# Antibody substitutions against ribonuclease P protein component 2

The target is ribonuclease P protein component 2 from the DPANN group.

Target sequence (residues unprefixed): MKIKPMLPSLKEKKRYISFEIVSKEKFSADETAEAVNSSVLELLGTLETGKAGILFLKDKFQNNAGVVKTGHRYVDKVRTALALIKNIDNRDVVFRTRIVSGTLKKAINKFNEIKRTER

Starting Fv (heavy chain H: and light chain L:, each numbered sequentially): VH: QVQLVQSGPEVKKPGASVKVSCKASGYTSNVDPISWVRQAPGQGLEWLGWIFLNRGTTNYAQKFQGRVTMTTDTSTSTASMELRSLRSDDTAVYYCARTIPYLGGPGPGGIKWYSAPWGQGTLVTVSS VL: DIQMTQSPVSLSASVGDRVTITCRASQSIGNGLNWYQQKPGRAPKLLIYYASNLQTGGPSRFSGRGSETEFSLTISSLQPEDFATYYCQQGIGDSSTFGQGTKLEIK

Computed backbone of the complex, before any changes:
Amino acid sequence: MKIKPMLPSLKEKKRYISFEIVSKEKFSADETAEAVNSSVLELLGTLETGKAGILFLKDKFQNNAGVVKTGHRYVDKVRTALALIKNIDNRDVVFRTRIVSGTLKKAINKFNEIKRTER
Amino acid sequence: QVQLVQSGPEVKKPGASVKVSCKASGYTSNVDPISWVRQAPGQGLEWLGWIFLNRGTTNYAQKFQGRVTMTTDTSTSTASMELRSLRSDDTAVYYCARTIPYLGGPGPGGIKWYSAPWGQGTLVTVSS
Amino acid sequence: DIQMTQSPVSLSASVGDRVTITCRASQSIGNGLNWYQQKPGRAPKLLIYYASNLQTGGPSRFSGRGSETEFSLTISSLQPEDFATYYCQQGIGDSSTFGQGTKLEIK
Repeated sequence: MKIKPMLPSLKEKKRYISFEIVSKEKFSADETAEAVNSSVLELLGTLETGKAGILFLKDKFQNNAGVVKTGHRYVDKVRTALALIKNIDNRDVVFRTRIVSGTLKKAINKFNEIKRTER
Repeated sequence: QVQLVQSGPEVKKPGASVKVSCKASGYTSNVDPISWVRQAPGQGLEWLGWIFLNRGTTNYAQKFQGRVTMTTDTSTSTASMELRSLRSDDTAVYYCARTIPYLGGPGPGGIKWYSAPWGQGTLVTVSS
Repeated sequence: DIQMTQSPVSLSASVGDRVTITCRASQSIGNGLNWYQQKPGRAPKLLIYYASNLQTGGPSRFSGRGSETEFSLTISSLQPEDFATYYCQQGIGDSSTFGQGTKLEIK
């Protein structure tokens, strides 16, 4: 029998940050990912960014709404980095966090509910 | 499509300073860092550092700390690099380059990046 | 700093040849290795990013491979426009270094 090196409760927990971009413009997944990645790297620096394990989920980005995955200890820092994005290619934006969830499914479901009610 | 256009060539004497500018147009994001790289005649490439256009945060290569200052003007999408106390071995073509970070890749840290596109280069000649 | 060592420093080859250039890192860089092509009087141009990804619009005769400390760039059938200097670059963390370059010349 092999002894596992670490208990599951000692591993870094993941969180999913569901966000929307408030703007007159529609943005692509690619340009949004670049803006998010660069703002996080600028705010946290390389060491803290590496610990945070940031991942922008491009395949979940649609209609100016999306999801970023991060380590649970970095949620507030990542949300701050999103809020610091003031424009993408000289087009004004406001990033707004909708929900923070421990599962992707919950983050996606709130994403879809928000889209349906914004008429 | 992104283009980076740099200021024209400079001729300087030892001990002077030089400021090279790099204007971005067609940029899809104003938050990507701009790297500065130089190439002495007949030599390879040497990275000087980068600056983020969004908030002006800098990171300088150790060799240039204390001699280089990078700045931004977000209203014109322009990054600038100033090199002080010039010496003859600072004669080089200075390039700016858009730098694209990727976060969350495989391996420890998961931070990597590449540079594209590059500006056309600015020749700085330092001579008596 | 992470040292990047290219081999060979220069290489003579003929149109149609298969050419391989290598790059060694002094410590592991994962796949954070990029290849640039530079023609005389021109700026470097990104060719391969993250060891093996060909830049959009790049010729398919170029391929990259490797990880950790050992990397290579291969040109499967050399064309006249491929005669240039090639640089590898480590692009991880908060610093960067380039290999010394490999000049590819017509034989």

Every structure and binding verdict here comes from computation rather than experiment.

## 1. H:Ser29, H:Ile100 and H:Ile111

How does the starting design respond to H:Ser29→His in CDR-H1, with H:Ile100→Lys and H:Ile111→Tyr in CDR-H3?

The mutant ranks worse. H:Lys100 gains a salt bridge to Glu34, and position 29 stays peripheral. However, H:Ile111 lies against Leu41, Thr46 and Thr49, whereas tyrosine keeps only Thr46, and H:Pro101 leaves Ser38. The lost packing may outweigh the new charge pair.

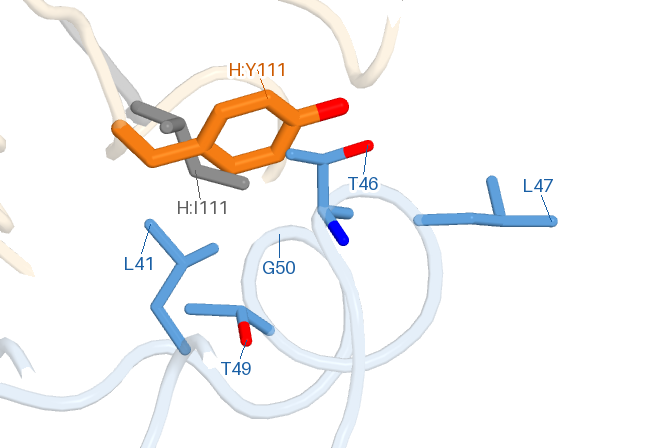
H:Ile111→Tyr near Leu41, Thr46 and Thr49, with the old side chain gray, the new one orange and target residues blue. In every panel, a dashed line is a polar contact in that particular model; the discussion ignores those that don't recur across predictions.

## 2. H:Phe52, H:Arg55 and H:Pro106

What follows from H:Phe52→Leu and H:Arg55→Asn in CDR-H2, plus H:Pro106→Asp in CDR-H3?

A large predicted loss follows, and the mutant cannot be placed reliably. In the starting design, H:Phe52 covers the helical residues Ser38, Leu41 and Glu42, while H:Arg55 forms a salt bridge with Glu42. H:Pro106 has no lasting contact, so the shortened CDR-H2 side chains are the likelier cause.

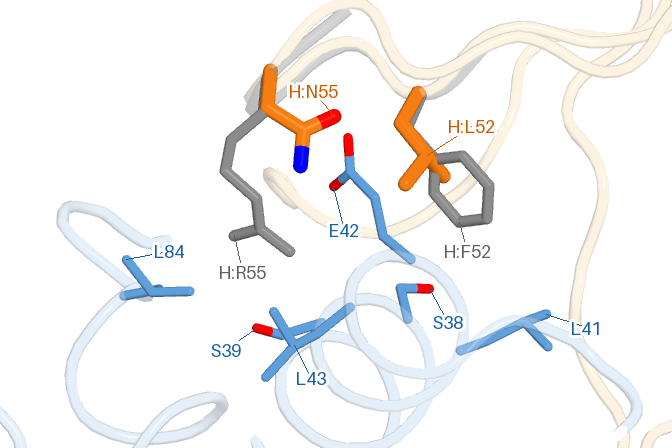
H:Arg55→Asn and H:Phe52→Leu, overlaid on the earlier pose near Ser38, Leu41, Glu42 and Leu84.

## 3. H:Phe52

What does H:Phe52→Ala do alone?

It ranks far worse, again without a dependable pose. A methyl group cannot cover the stretch of helix that the phenyl ring does, which suggests that this packing anchors the interface.

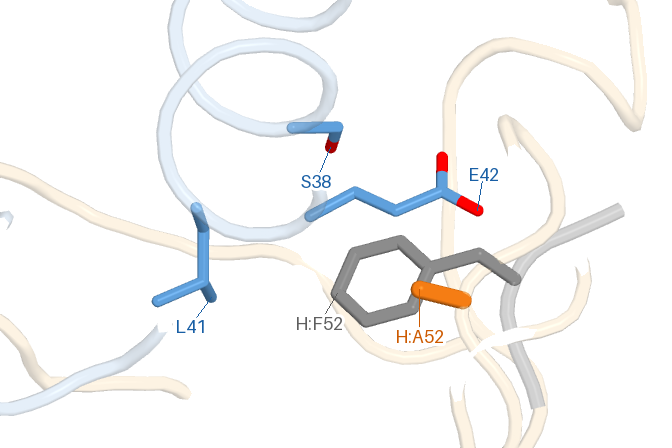
H:Phe52→Ala, overlaid on the earlier pose beside Ser38, Leu41 and Glu42.

## 4. H:Asp32 and H:Gly104

How do H:Asp32→Arg in CDR-H1 and H:Gly104→Asp in CDR-H3 fare?

They bring a predicted gain, and both enter the running best. H:Asp32 hydrogen-bonds to Ser38 but sits near the similarly negative Glu34. Arginine forms salt bridges with Glu34 and Asp89, while H:Arg98 gives up its bridge to Glu34. H:Asp104 only grazes the target, and the backbone hydrogen bond to Ile54 passes from position 104 to H:Gly105, with H:Pro106 settling against Gly53. Relief of repulsion plausibly helps, though neither substitution is tested alone.

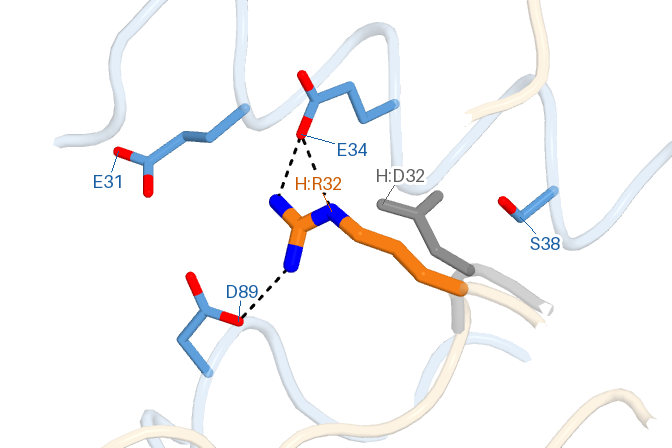
H:Asp32→Arg among Glu31, Glu34, Ser38 and Asp89.

## 5. L:Asp94

What is the effect of L:Asp94→Ser in CDR-L3?

The ranking is about the same, so aspartate stays. Serine loses the hydrogen bond to Thr46 but still rests against it, and H:Ile111 adds contact with Gly50. Neither that bond nor the charge appears essential.

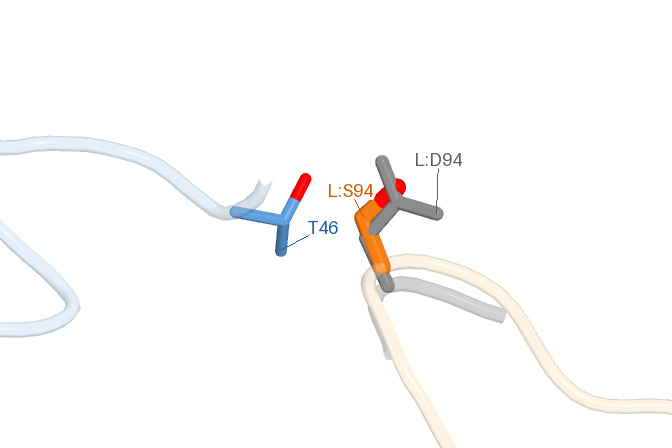
L:Asp94→Ser beside Thr46.

## 6. H:Tyr27, H:Gly107 and L:Gly93

Where does a mutant with H:Tyr27→Gly in CDR-H1, H:Gly107→His in CDR-H3 and L:Gly93→Ala in CDR-L3 rank?

It is roughly level with the running best and is not kept. The tyrosine's packing against Asp89 disappears, position 107 loses a faint contact with Gly50, and L:Ala93 skims Thr46 as glycine does. These positions seem to contribute little here.

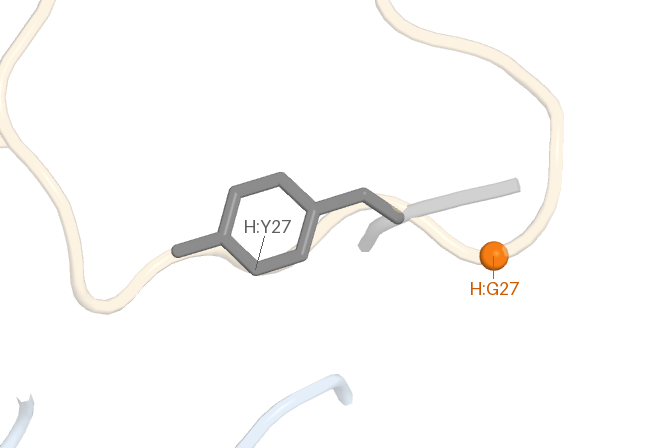
H:Tyr27→Gly, with the old binder overlaid on the new pose and no target residue near enough to draw.

## 7. H:Phe52, H:Arg55 and H:Thr57

What happens when CDR-H2 takes H:Phe52→Leu, H:Arg55→Asn and H:Thr57→Ala?

The predicted loss is large. The original residues surround Glu42 with packing, hydrogen bonds and a salt bridge. Leucine and asparagine merely brush it, and alanine has no stable contact. The pose shifts, and H:Arg32 loses its bridge to Asp89. This cluster probably holds the antibody in register, although the blame cannot be divided.

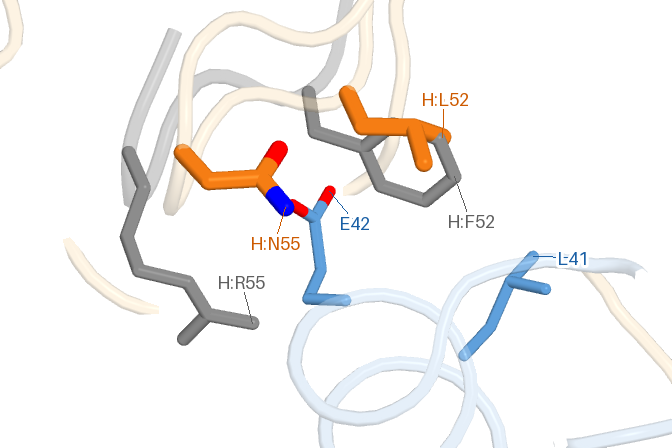
H:Arg55→Asn and H:Phe52→Leu near Leu41 and Glu42, with the old binder overlaid on the new pose.

## 8. H:Arg32, H:Asp104 and L:Gly93

How do H:Arg32→Pro, H:Asp104→Ser and L:Gly93→Leu compare with the running best?

They rank about equally and are not adopted. Proline gives up the arginine's salt bridges, but H:Arg98 pairs with Glu34 again. The other substituted positions remain marginal. The gain in mutant 4 may therefore owe more to removing H:Asp32, or to rearranging CDR-H3, than to arginine itself.

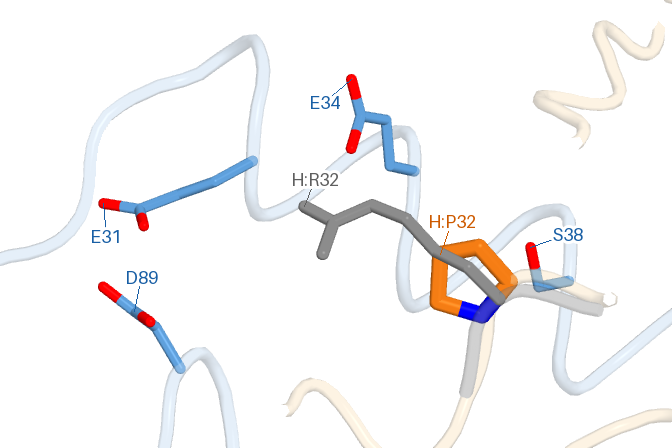
H:Arg32→Pro near Glu31, Glu34, Ser38 and Asp89.

## 9. H:Tyr27, H:Gly56 and L:Gly93

What comes of H:Tyr27→Val and L:Gly93→Val, together with H:Gly56→Thr in CDR-H2?

The mutant ranks better, and all three carry forward. Their own contacts do not explain why: H:Val27 loses the packing against Asp89, while H:Thr56 and L:Val93 scarcely reach Glu42 and Thr46, respectively. Elsewhere, hydrogen bonds form from H:Ser29 to Asp89 and from H:Arg55 to Ser39, but some CDR-H3 packing and the H:Arg32 bridge to Asp89 go. The benefit may be indirect.

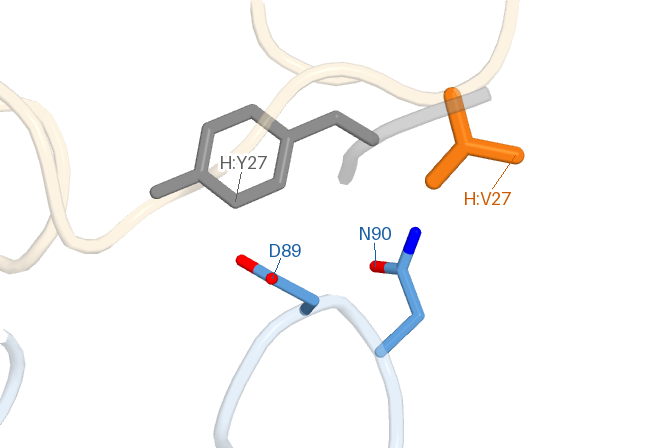
H:Tyr27→Val near Asp89 and Asn90.

## 10. H:Pro33

How does H:Pro33→Ile in CDR-H1 affect the ranking?

It gives a predicted gain and joins the running best. Either residue only grazes Ser38, but the neighbouring contacts change. The backbones of H:Gly26 and H:Thr28 now hydrogen-bond to Asn90, and H:Val27 meets Asp89, while H:Ser29 and H:Asn30 lose some earlier bonds. Proline restricts the backbone, so replacing it probably lets CDR-H1 fit this target loop more closely.

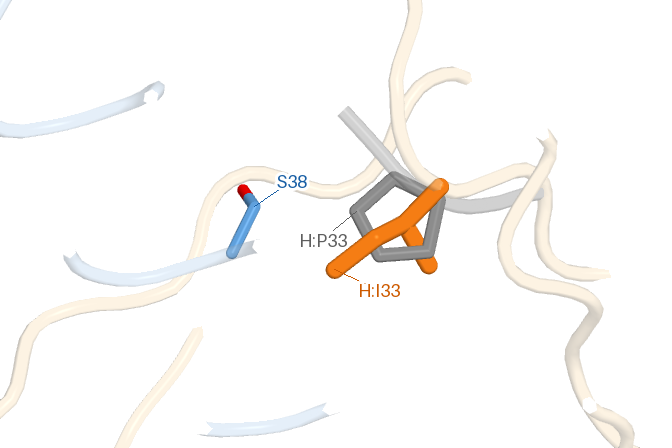
H:Pro33→Ile beside Ser38.

## 11. H:Arg32, H:Arg98 and H:Ile111

What results from H:Arg32→Lys, with H:Arg98→Phe and H:Ile111→Leu in CDR-H3?

This mutant ranks far worse, and its placement is uncertain. In the running best, H:Arg32 lies along Glu34, Ala35 and Ser38, H:Arg98 forms a salt bridge with Glu34, and H:Ile111 fits against Thr46, Thr49 and Gly50. Phenylalanine cannot supply that bridge, making it a natural suspect, but the two conservative substitutions also alter shape and may contribute.

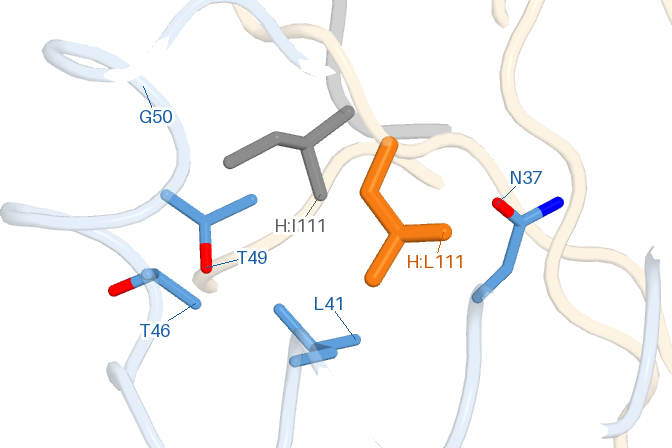
H:Ile111→Leu, overlaid on the earlier pose near Leu41, Thr46, Thr49 and Gly50.

## 12. H:Asn30, H:Arg55 and H:Thr56

How does the design take H:Asn30→Asp in CDR-H1, H:Arg55→Asn and the reversion H:Thr56→Gly?

Its ranking hardly moves, and the running best stands. H:Asp30 keeps a hydrogen bond to the Asp89 backbone but brings negative charge near Glu31 and Asp89. H:Asn55 loses the salt bridge yet retains packing and a backbone hydrogen bond with Glu42, while position 56 loses only a faint contact. A new backbone bond between H:Gly107 and Gly50 may compensate. Since asparagine is tolerated here, suspicion for mutants 2 and 7 shifts toward H:Phe52→Leu.

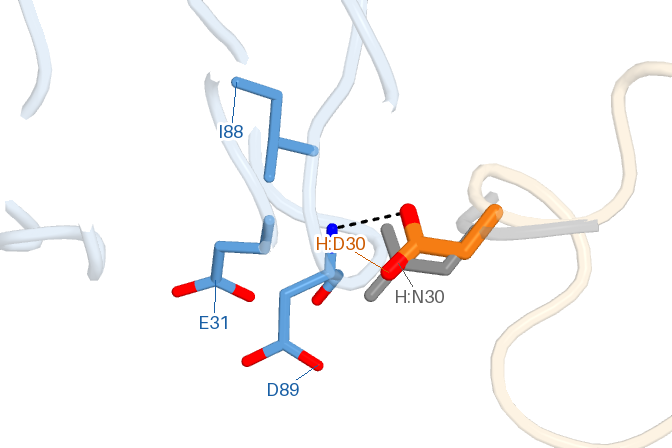
H:Asn30→Asp near Glu31, Ile88 and Asp89.

## 13. H:Ser29, H:Asn30 and H:Ile100

What do H:Ser29→Leu, H:Asn30→Lys and H:Ile100→Asn do together?

They cause a large predicted loss. H:Ser29 and H:Asn30 hydrogen-bond to the loop at Asp89 and Asn90. Leucine hardly reaches it, and lysine lies against Asp89 without a salt bridge. Heavy-chain positions 26 to 28 also lose their hold, and H:Asn100 leaves Glu34. Small polar side chains seem to suit this loop, though the lost isoleucine packing may matter too.

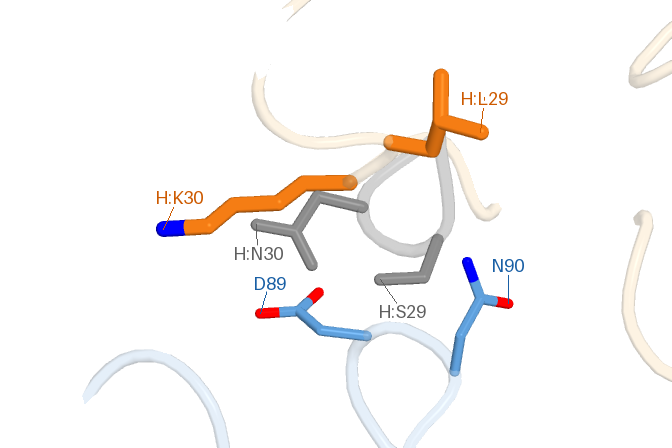
H:Ser29→Leu and H:Asn30→Lys near Asp89 and Asn90, with the old binder overlaid on the new pose.

## 14. H:Val31, H:Arg32 and H:Arg55

Where do H:Val31→Ile and H:Arg32→Tyr in CDR-H1, plus H:Arg55→Gly, leave the design?

It ranks worse. Position 31 has no lasting contact either way. Tyrosine preserves the arginine's packing but not its hydrogen bond to the Asn87 backbone, and heavy-chain positions 26 to 28 disengage. H:Gly55 keeps only its backbone bond to Glu42, losing the packing there that asparagine retains. Either site could account for the loss.

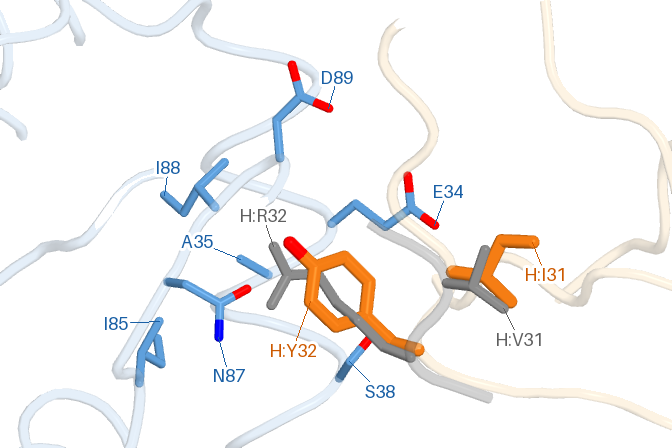
H:Arg32→Tyr and H:Val31→Ile near Glu34, Ala35, Ser38 and Asn87.

## 15. H:Thr57 and H:Gly105

How do H:Thr57→Arg in CDR-H2 and H:Gly105→Ser in CDR-H3 perform?

There is no clear gain or loss, and neither is kept. Arginine trades threonine's hydrogen bonds for bonding to the Glu42 backbone, and rests against Glu42 and Gly45. H:Arg55 loses its salt bridge, and position 105 its backbone bond to Ile54. The added packing may offset these losses, or they may cost little.

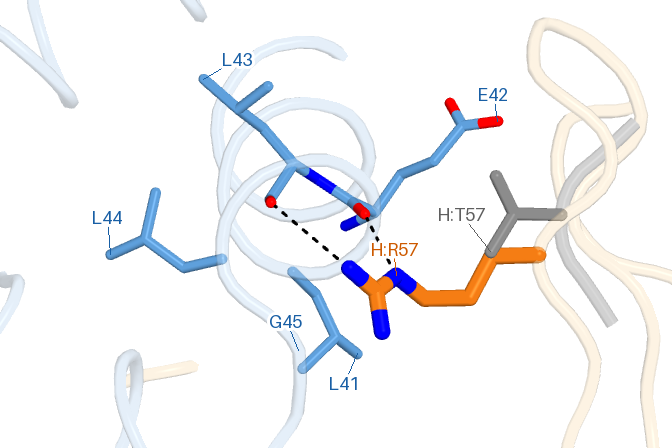
H:Thr57→Arg beside the target stretch from Leu41 to Gly45.

## What the predictions favor

Mutant 10 is the best overall, ranking far better than the start with a confidently predicted interface. It carries H:Tyr27→Val, H:Asp32→Arg, H:Pro33→Ile, H:Gly56→Thr, H:Gly104→Asp and L:Gly93→Val.

Final sequence: VH: QVQLVQSGPEVKKPGASVKVSCKASGVTSNVRIISWVRQAPGQGLEWLGWIFLNRTTTNYAQKFQGRVTMTTDTSTSTASMELRSLRSDDTAVYYCARTIPYLDGPGPGGIKWYSAPWGQGTLVTVSS VL: DIQMTQSPVSLSASVGDRVTITCRASQSIGNGLNWYQQKPGRAPKLLIYYASNLQTGGPSRFSGRGSETEFSLTISSLQPEDFATYYCQQGIVDSSTFGQGTKLEIK

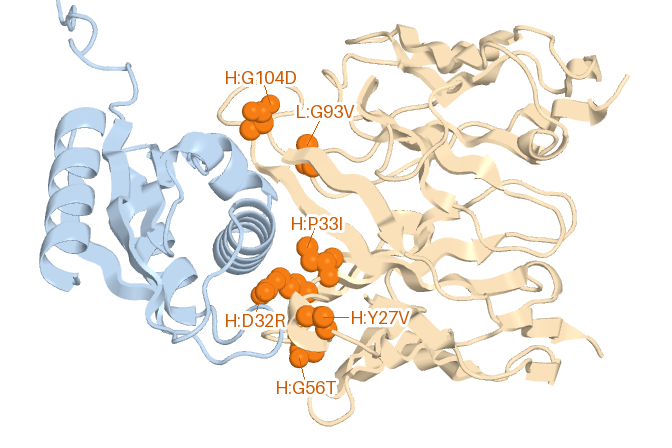
The final complex, with the target pale blue, the binder pale orange and side chains that differ from the start as orange spheres.

The predictions favor an aromatic ring at H:Phe52 against Leu41 and Glu42, the clearest single requirement. Beside it, H:Arg55 and H:Thr57 appear to need polar side chains that can pack against Glu42, while the salt bridge there seems dispensable. In CDR-H3, the models favor aliphatic packing from H:Ile111 and H:Ile100 and a positive H:Arg98 facing Glu34, although these are varied only in combinations. H:Leu103 packs against Asn37, Val40, Thr49 and Ile54 but is untested.

In CDR-H1, the favored arrangement has isoleucine rather than proline at position 33, with small hydrogen-bonding residues, H:Ser29 and H:Asn30, facing Asp89 and Asn90. The main change to avoid is shrinking H:Phe52. More tentatively, the predictions disfavor an acid at heavy-chain position 32, bulk at 29, glycine at 55, and leaving Glu34 without a positive partner.